Q: Acyl carrier protein sets a nanobody an awkward chemical problem. Its helices put greasy side chains such as Leu14, Val40, Met43 and Ile47 right beside acids such as Asp17, Asp41, Glu44, Glu50 and Glu51. A binder has to cover the grease without burying those negative charges unanswered. In cells this small protein carries growing acyl chains during fatty acid synthesis. Both chains are numbered sequentially as shown, so the nanobody numbers follow no antibody scheme.

Target, acyl carrier protein: MSRHQEIFKLVEGLIKDHKGSEYEVTLDLDLRKDLEVDSVDLMEYIIYLEEAYQIDIPDKDIDAMATVGDMVDYVLKKTSK

Starting nanobody: QVQLVESGGGLAQAGGSLRLSCAASGRTDGINLMAWFRQPPGKEREFVAAGRWSRDKTYYADSVKGRFTISRDNAKNTVYLQMNSLKPEDTAVYYCAATEKLTPSIFRNAAYWGQGTQVTVSS

The predicted pose of the binder on its target:
Amino acid sequence: MSRHQEIFKLVEGLIKDHKGSEYEVTLDLDLRKDLEVDSVDLMEYIIYLEEAYQIDIPDKDIDAMATVGDMVDYVLKKTSK
Amino acid sequence: QVQLVESGGGLAQAGGSLRLSCAASGRTDGINLMAWFRQPPGKEREFVAAGRWSRDKTYYADSVKGRFTISRDNAKNTVYLQMNSLKPEDTAVYYCAATEKLTPSIFRNAAYWGQGTQVTVSS
């Protein structure tokens, strides 16, 4: 499984834990408009990702993430080394 | 196993400041995250701020960014919430919370909670 697929599966798991196991998660899913998570829920995802991958995600980068794909790409970039 | 005691609440004027403290006792060596929540009158409890001390990282709700600061005393198991530029909307019971492990629902299912301290901000 590629690193992109591994990161996506983890993010998918976070969202399904919140929304239910039958909720469809795609890379194009908008974190705020389609997913409709509030700022607390998004922060929970961010903290979990930071711990799982041992990275720090500053607020400006969180604000710039629009979709699930953006979140996966961000983590992939931050863990490339 | 872990007990949390809040203090520092009280009455403040709009634009004023208060500093809340949360003292942790017991088996605190496993605590990963400490946080502040508040419950405004007639509303659900909401997240205010959190600190993850192993990575020296803090988190804030949008409604308090730039006004509130969470910090820790390195010599004590105490976390603080410095509240500046207070507004009447900040009126609430403030709770300290702590958790040992990070799970997807960490703010909803914190392992330990304090009794709360009342903050009232008048105009």

How does the starting design meet this surface?

A: First, a caution: the structures and binding outcomes discussed here all come from computation, and none has been measured. In the starting model, the binder's CDR3 does much of the covering. Phe107 lies against Val40, Met43, Glu44 and Ile47, Pro104 sits against Leu14, Asp17 and Tyr48, and Arg108 pairs with Asp41 and Glu44. In CDR2, Arg52 and Lys57 both pair with Glu50, while Tyr59 touches Met43 and Ile47 and hydrogen-bonds to Glu50. This is the first working design.

Q: The first round makes two CDR3 mutations, Thr103 to Gly and Phe107 to Leu. What happens?

A: Binding is predicted to stay about the same, so the working design stands. Thr103 only grazes Tyr48, and so does Gly. Leu107 gives up Met43 but keeps Val40, Glu44, Ile47 and the backbone hydrogen bond to Glu44. Presumably a smaller greasy side chain still suits this greasy patch.

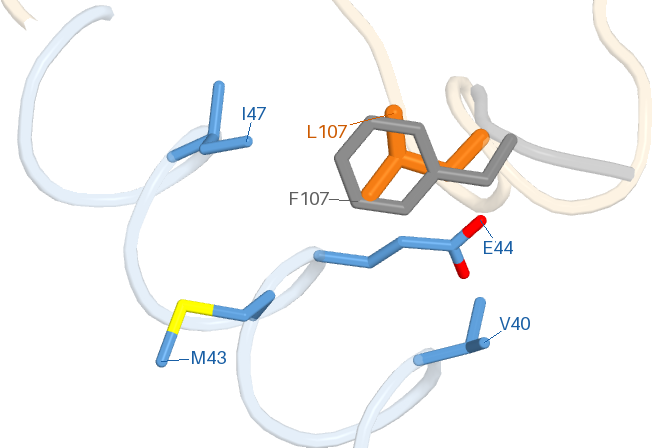
Phe107 to Leu, with the old side chain in gray, the new one in orange and target residues Val40, Met43, Glu44 and Ile47 in blue. Dashes in these pictures mark polar contacts in a single prediction; the text counts only contacts that most of the models share.

Q: Next come Ser105 to Asn and Arg108 to His, also in CDR3.

A: This pair scores level with the working design, which is kept. Asn105 touches Asp17 and Glu44 as lightly as Ser did. His108 loses the salt bridges to Asp41 and Glu44 and keeps a faint touch on Glu44. The contacts alone don't say why that loss goes unpunished in the prediction.

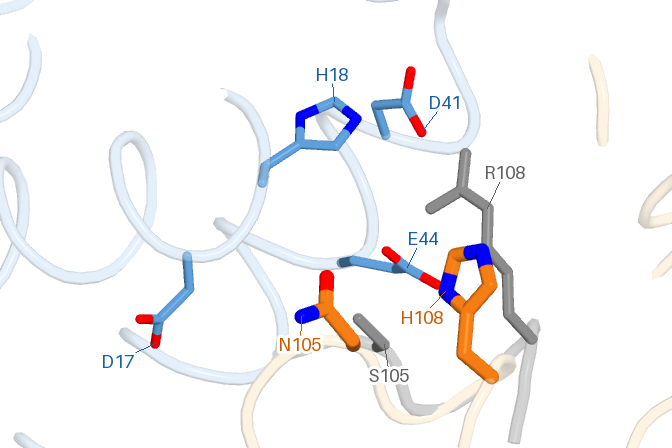
Ser105 to Asn and Arg108 to His, near target residues Asp17, His18, Asp41 and Glu44.

Q: And Phe107 to Ile together with Arg108 to Tyr?

A: No real change is expected, and neither mutation is carried forward. Ile107 keeps every contact that Phe had. Tyr108 swaps the two salt bridges for packing against Val40 and a backbone hydrogen bond to Glu44. One plausible reading is that the new greasy contact offsets the lost charge pairing.

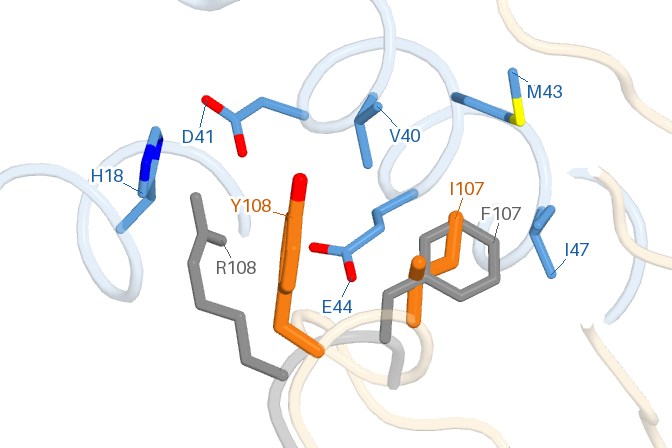
Phe107 to Ile and Arg108 to Tyr, near target residues Val40, Asp41, Met43, Glu44 and Ile47.

Q: The next round turns to CDR2: Arg52 to Trp and the binder's own Asp56 to Pro.

A: The pair is predicted to bind about as well as the working design, which remains in place. Trp52 drops the salt bridge to Glu50 and lies on Ile47 and Glu51 instead. Residue 56 has no steady contact before or after. Nearby, Arg55 gains a salt bridge to Glu51, which may help make up for the missing charge at 52.

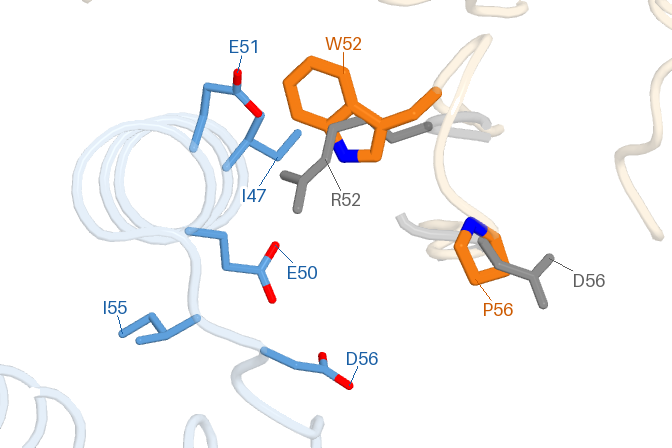
Arg52 to Trp and the binder's Asp56 to Pro, near target residues Ile47, Glu50, Glu51, Ile55 and Asp56.

Q: What about Arg52 to Gly with Pro104 to Leu, one in CDR2 and one in CDR3?

A: The score is about even, and the working design doesn't change. The modelled binder does shift on the target, though. Gly52 has only a slight touch on Glu51, and Leu104 reaches Leu10, Gly13 and Tyr48 rather than Leu14, Asp17 and Tyr48. Lys57 loses its hydrogen bond to the backbone of Ile57, and Leu102 leaves Ile47 and Glu51. With so much moving at once, the result can't be pinned on either mutation.

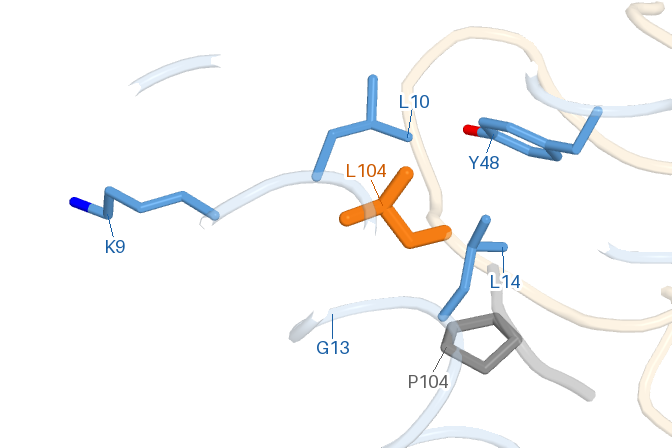
Pro104 to Leu, with the old binder laid onto the new pose, near target residues Leu10, Gly13, Leu14 and Tyr48.

Q: Then Lys57 to Asn in CDR2 and Thr103 to Trp in CDR3.

A: Predicted binding is essentially unchanged, and both mutations are dropped. Trp103 gains a broad footprint over Leu14, Asp17, Glu44, Tyr45 and Tyr48, plus a hydrogen bond to Asp17. Yet Pro104 loses Leu14 and Tyr48, and Asn57 trades its Glu50 salt bridge and Ile57 backbone hydrogen bond for one hydrogen bond to the target's Asp56. Gains and losses may simply cancel.

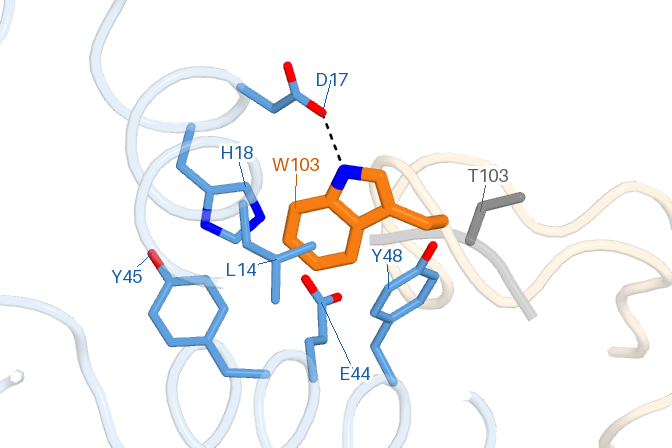
Thr103 to Trp, near target residues Leu14, Asp17, Glu44, Tyr45 and Tyr48.

Q: Now the binder's Asp56 to Pro is tried alone.

A: It makes no appreciable difference in the prediction, and the working design keeps Asp56. Neither side chain has a steady contact with the target, which fits a neutral result. The one listed change is elsewhere: Arg52 no longer pairs with Glu50.

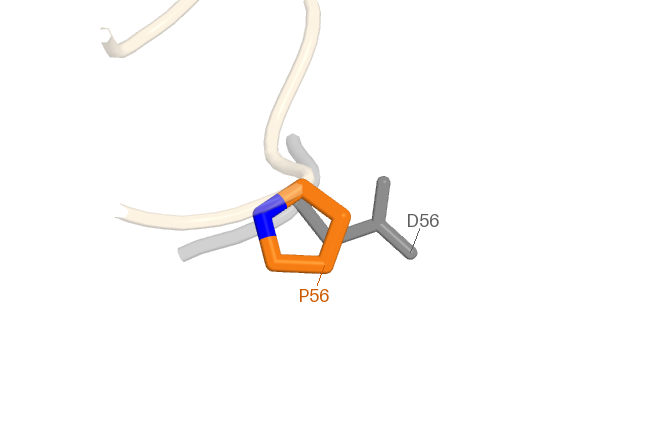
The binder's Asp56 to Pro, with no target residue close enough to be drawn.

Q: Arg52 to His and Pro104 to Trp?

A: This round also comes out roughly level, and the working design is retained. His52 replaces the Glu50 salt bridge with a hydrogen bond to Glu51. Trp104 spreads over Leu14, Asp17, His18, Asp41, Glu44 and Tyr45. Much of that added surface is acidic, so a large aromatic ring may gain little there.

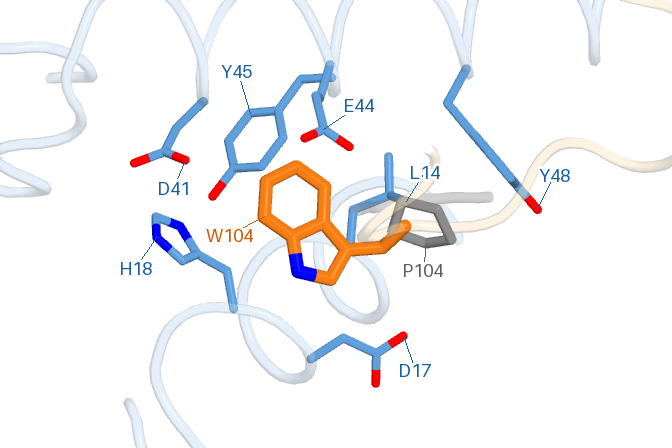
Pro104 to Trp, near target residues Leu14, Asp17, His18, Asp41, Glu44 and Tyr45.

Q: Next are Ile106 to Asn and Arg108 to Gly, two neighbors in CDR3.

A: This pair is predicted to weaken binding, so the working design is kept. The model no longer settles on a trustworthy arrangement, which leaves no new contacts to read. What goes missing is Ile106 against Ile47 and Arg108's pairing with Asp41 and Glu44. Losing grease and positive charge together may be the trouble, but the round can't separate them.

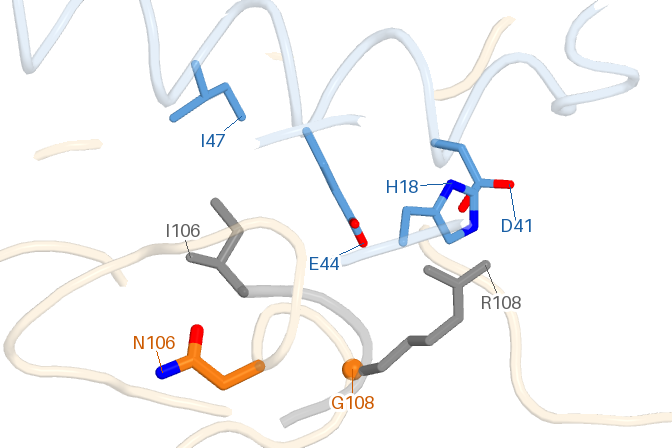
Ile106 to Asn and Arg108 to Gly, near target residues Asp41, Glu44 and Ile47.

Q: Ser105 to Arg with Ile106 to Ala?

A: The prediction sees no clear difference, and neither mutation is adopted. Arg105 forms salt bridges with Asp41 and Glu44, where Ser only brushed Asp17 and Glu44. Ala106, however, gives up Ile47 and merely skims Glu44. The new charge pairing may be paying for the lost greasy contact.

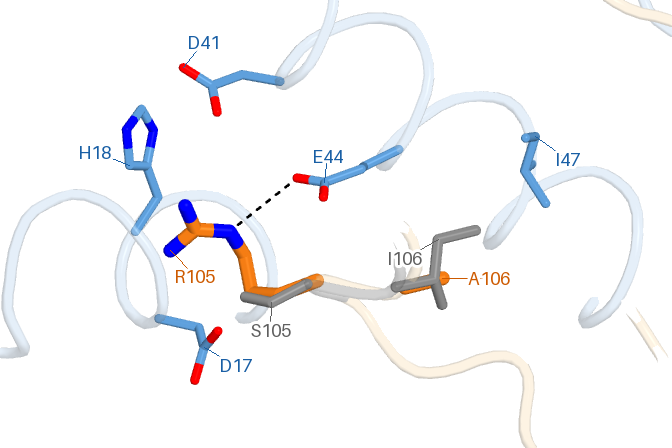
Ser105 to Arg and Ile106 to Ala, near target residues Asp17, Asp41, Glu44 and Ile47.

Q: What if Pro104 and Ser105 both become Gly?

A: Binding is expected to hold about steady, with the working design left as it is. Gly104 loses all of Pro's steady contacts with Leu14, Asp17 and Tyr48, and Gly105 keeps only a light touch on Glu44. Phe47 gains Met43 and Lys57 gains packing on Glu50, while Phe107 loses Val40. These contacts don't fully explain why so little changes.

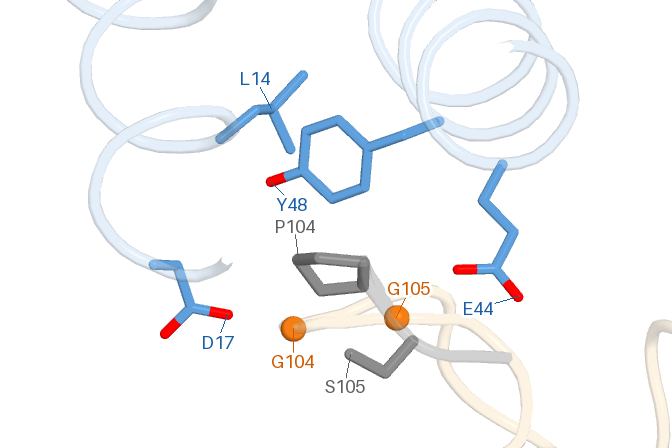
Pro104 to Gly and Ser105 to Gly, near target residues Leu14, Asp17, Glu44 and Tyr48.

Q: Leu102 to Phe and Phe107 to Tyr, again in CDR3?

A: Together they are expected to hurt, and the working design stays. Here too the model finds no dependable placement, so the new side chains' contacts are unknown. Leu102 had covered Ile47 and Glu51, and Phe107 the patch around Val40, Met43 and Ile47. Extra bulk at 102 or a polar hydroxyl at 107 could be to blame, and nothing here tells them apart.

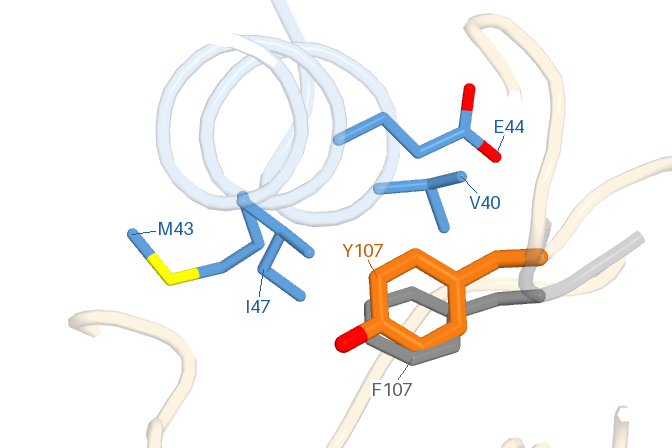
Phe107 to Tyr, near target residues Val40, Met43, Glu44 and Ile47.

Q: Arg52 to Gln, with Phe107 to Ile once more?

A: The pair scores neither clearly above nor clearly below the working design, which carries on. Gln52 swaps the Glu50 salt bridge for a hydrogen bond and packing at Glu51. Ile107 keeps Met43, Glu44 and Ile47 but this time loses Val40. Both replacements still suit their surroundings, one polar beside an acid and one greasy beside grease.

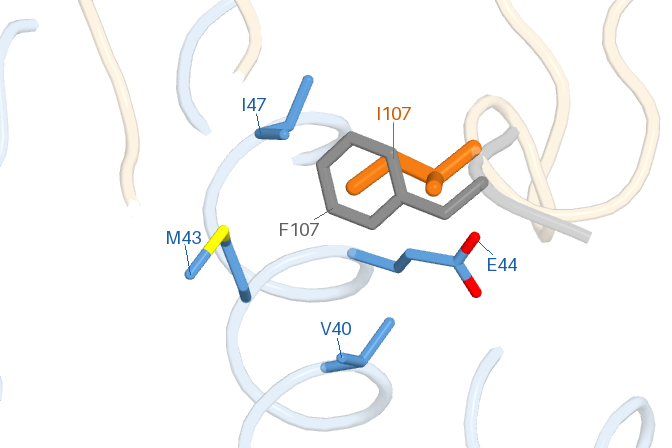
Phe107 to Ile, near target residues Val40, Met43, Glu44 and Ile47.

Q: Now Leu102 to Ile and Ser105 to Arg.

A: This pair is predicted to strengthen binding by a large margin, and both mutations enter the working design. Ile102 holds Ile47 and Glu51 and adds Tyr48. Arg105 pairs with Asp41 and Glu44 and packs on His18, although Ile106 lets go of Ile47. Positive charge among acids is a likely contributor, but Arg105 showed no clear gain alongside Ala106, so the credit belongs to the pair.

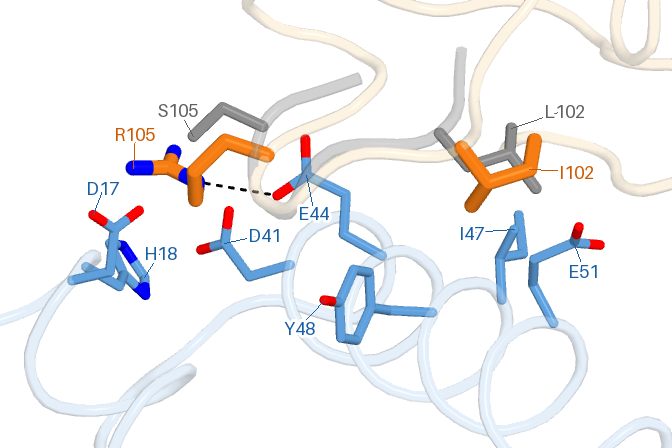
Leu102 to Ile and Ser105 to Arg, near target residues His18, Asp41, Glu44, Ile47, Tyr48 and Glu51.

Q: From that design, Ile106 to Val and Ala111 to Asp, both in CDR3?

A: The round scores above the working design in the prediction, and both changes are kept. Ile106 had been barely grazing Glu44, whereas Val106 packs against Ile47. Residue 111 has no steady contact either way. Asn32 also gains a hydrogen bond to Glu51, and Arg105 one to the backbone of Asp17, while Arg52 loses its Glu50 salt bridge. Val's restored greasy contact may help, but its share can't be isolated.

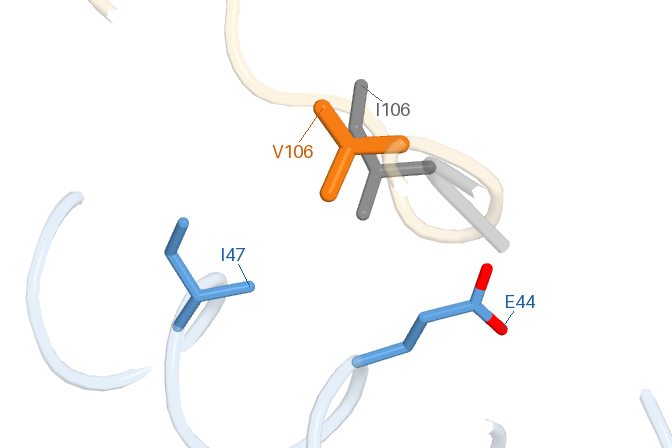
Ile106 to Val, near target residues Glu44 and Ile47.

Q: Met34 to Ile in CDR1 and Lys57 to Arg in CDR2?

A: They are expected to help, and both join the working design. Arg57 keeps Lys's salt bridge to Glu50 and its hydrogen bond to the backbone of Ile57, then adds packing on the target's Asp56. Residue 34 has no steady contact before or after. Arg's larger charged group may suit this acidic edge better, though Met34 to Ile could also matter indirectly.

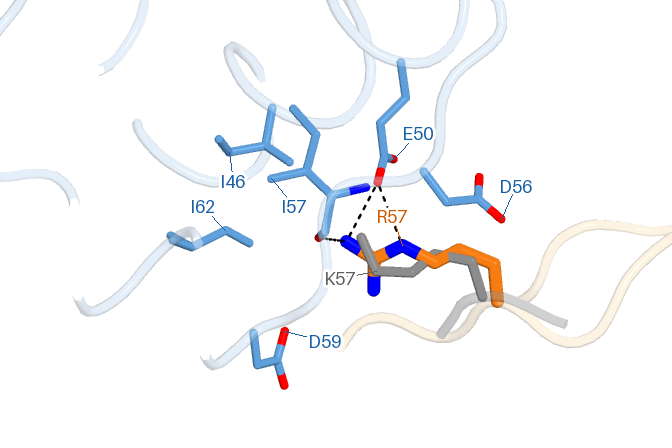
Lys57 to Arg, near target residues Glu50, Asp56 and Ile57.

Q: Pro104 to Asn, on its own?

A: It is predicted to strengthen binding, and Asn104 becomes part of the working design. Pro104 had been packing on Leu14 and Tyr48. Asn104 keeps Leu14, adds His18 and Tyr45, and hydrogen-bonds to Asp17, His18 and the backbone of Leu14, with a further backbone hydrogen bond to His18. Ile102 loses Tyr48. As the only mutation here, Asn gets the credit, probably because a polar side chain can answer the polar groups around Leu14.

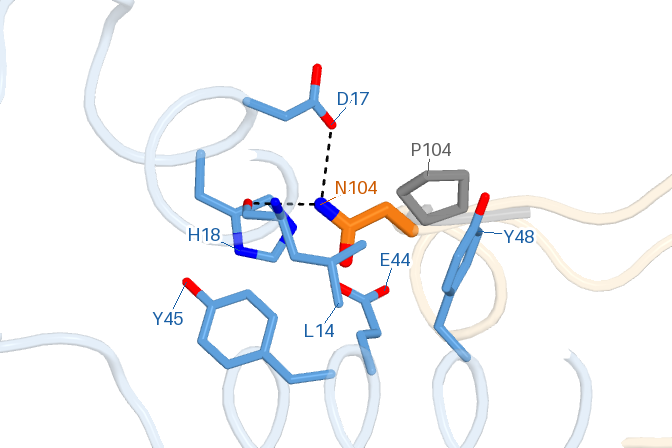
Pro104 to Asn, near target residues Leu14, Asp17, His18, Tyr45 and Tyr48.

Q: And Arg57 to Tyr with Tyr59 to Val, both in CDR2?

A: Predicted binding falls far below that of the working design, so neither is accepted. Tyr57 loses the Glu50 salt bridge and the Ile57 backbone hydrogen bond, packing instead on Met43, Asp59 and Ile62. Val59 loses Ile47 and the hydrogen bond to Glu50, keeping only a contact with Met43. Glu50 is left without either partner, a plausible reason for the drop, though the two mutations can't be judged separately.

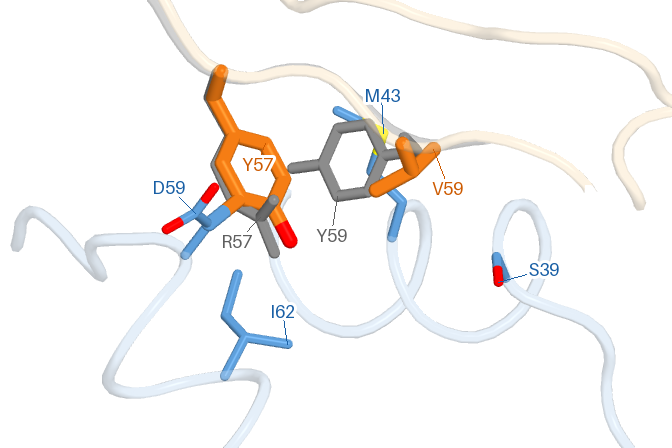
Arg57 to Tyr and Tyr59 to Val, with the old binder laid onto the new pose, near target residues Met43, Asp59 and Ile62.

Q: Which design ends up as the overall best?

A: It is the one completed by Pro104 to Asn. It differs from the start by Met34 to Ile, Lys57 to Arg, Leu102 to Ile, Pro104 to Asn, Ser105 to Arg, Ile106 to Val and Ala111 to Asp, and it is predicted to bind far better than the starting nanobody.

Final nanobody: QVQLVESGGGLAQAGGSLRLSCAASGRTDGINLIAWFRQPPGKEREFVAAGRWSRDRTYYADSVKGRFTISRDNAKNTVYLQMNSLKPEDTAVYYCAATEKITNRVFRNADYWGQGTQVTVSS

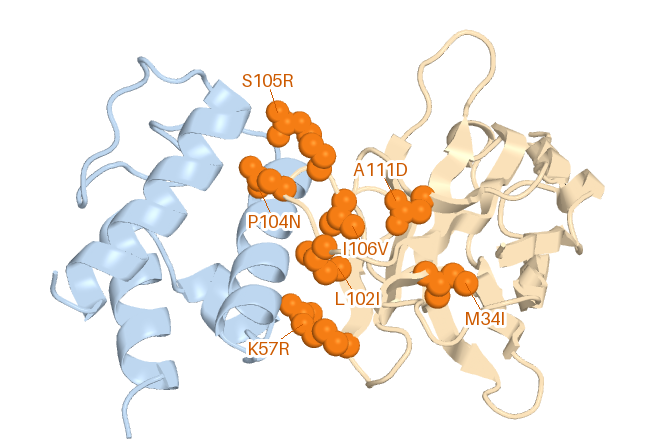
The whole final complex, with the target in pale blue, the binder in pale orange and the side chains that differ from the start as orange spheres.

Q: So what does this target want from a binder?

A: The predictions favor grease at the center and positive or polar groups around it. Position 107 needs a greasy side chain over Val40, Met43 and Ile47: Phe serves, and Leu or Ile seem tolerable, while Tyr is suspect only from a paired test. Position 102 favors Ile or Leu near Ile47, with Phe doubtful for the same reason. At 106, a modest greasy side chain such as Val fits against Ile47, and Asn looks risky.

Around that core, Arg105 can answer Asp17, Asp41 and Glu44, although its benefit appears only in company with Ile102. Asn104 has the clearest support, since it was tested alone; Leu, Trp and Gly brought no clear gain there, each in a pair and before Arg105 was in place. Arg108 pairs with acids too, yet His and Tyr are tolerated, and only Gly, alongside Asn106, coincides with a loss.

In CDR2, a positive residue at 57 and Tyr59 together hold Glu50, and replacing both is the change to avoid most. Asn57 was neutral beside Trp103, so the charge may not be essential by itself. Position 52 is forgiving, and the binder's Asp56 can become Pro without clear cost. More contact isn't automatically better either: Trp at 103 or 104 covers more of the target with no predicted gain.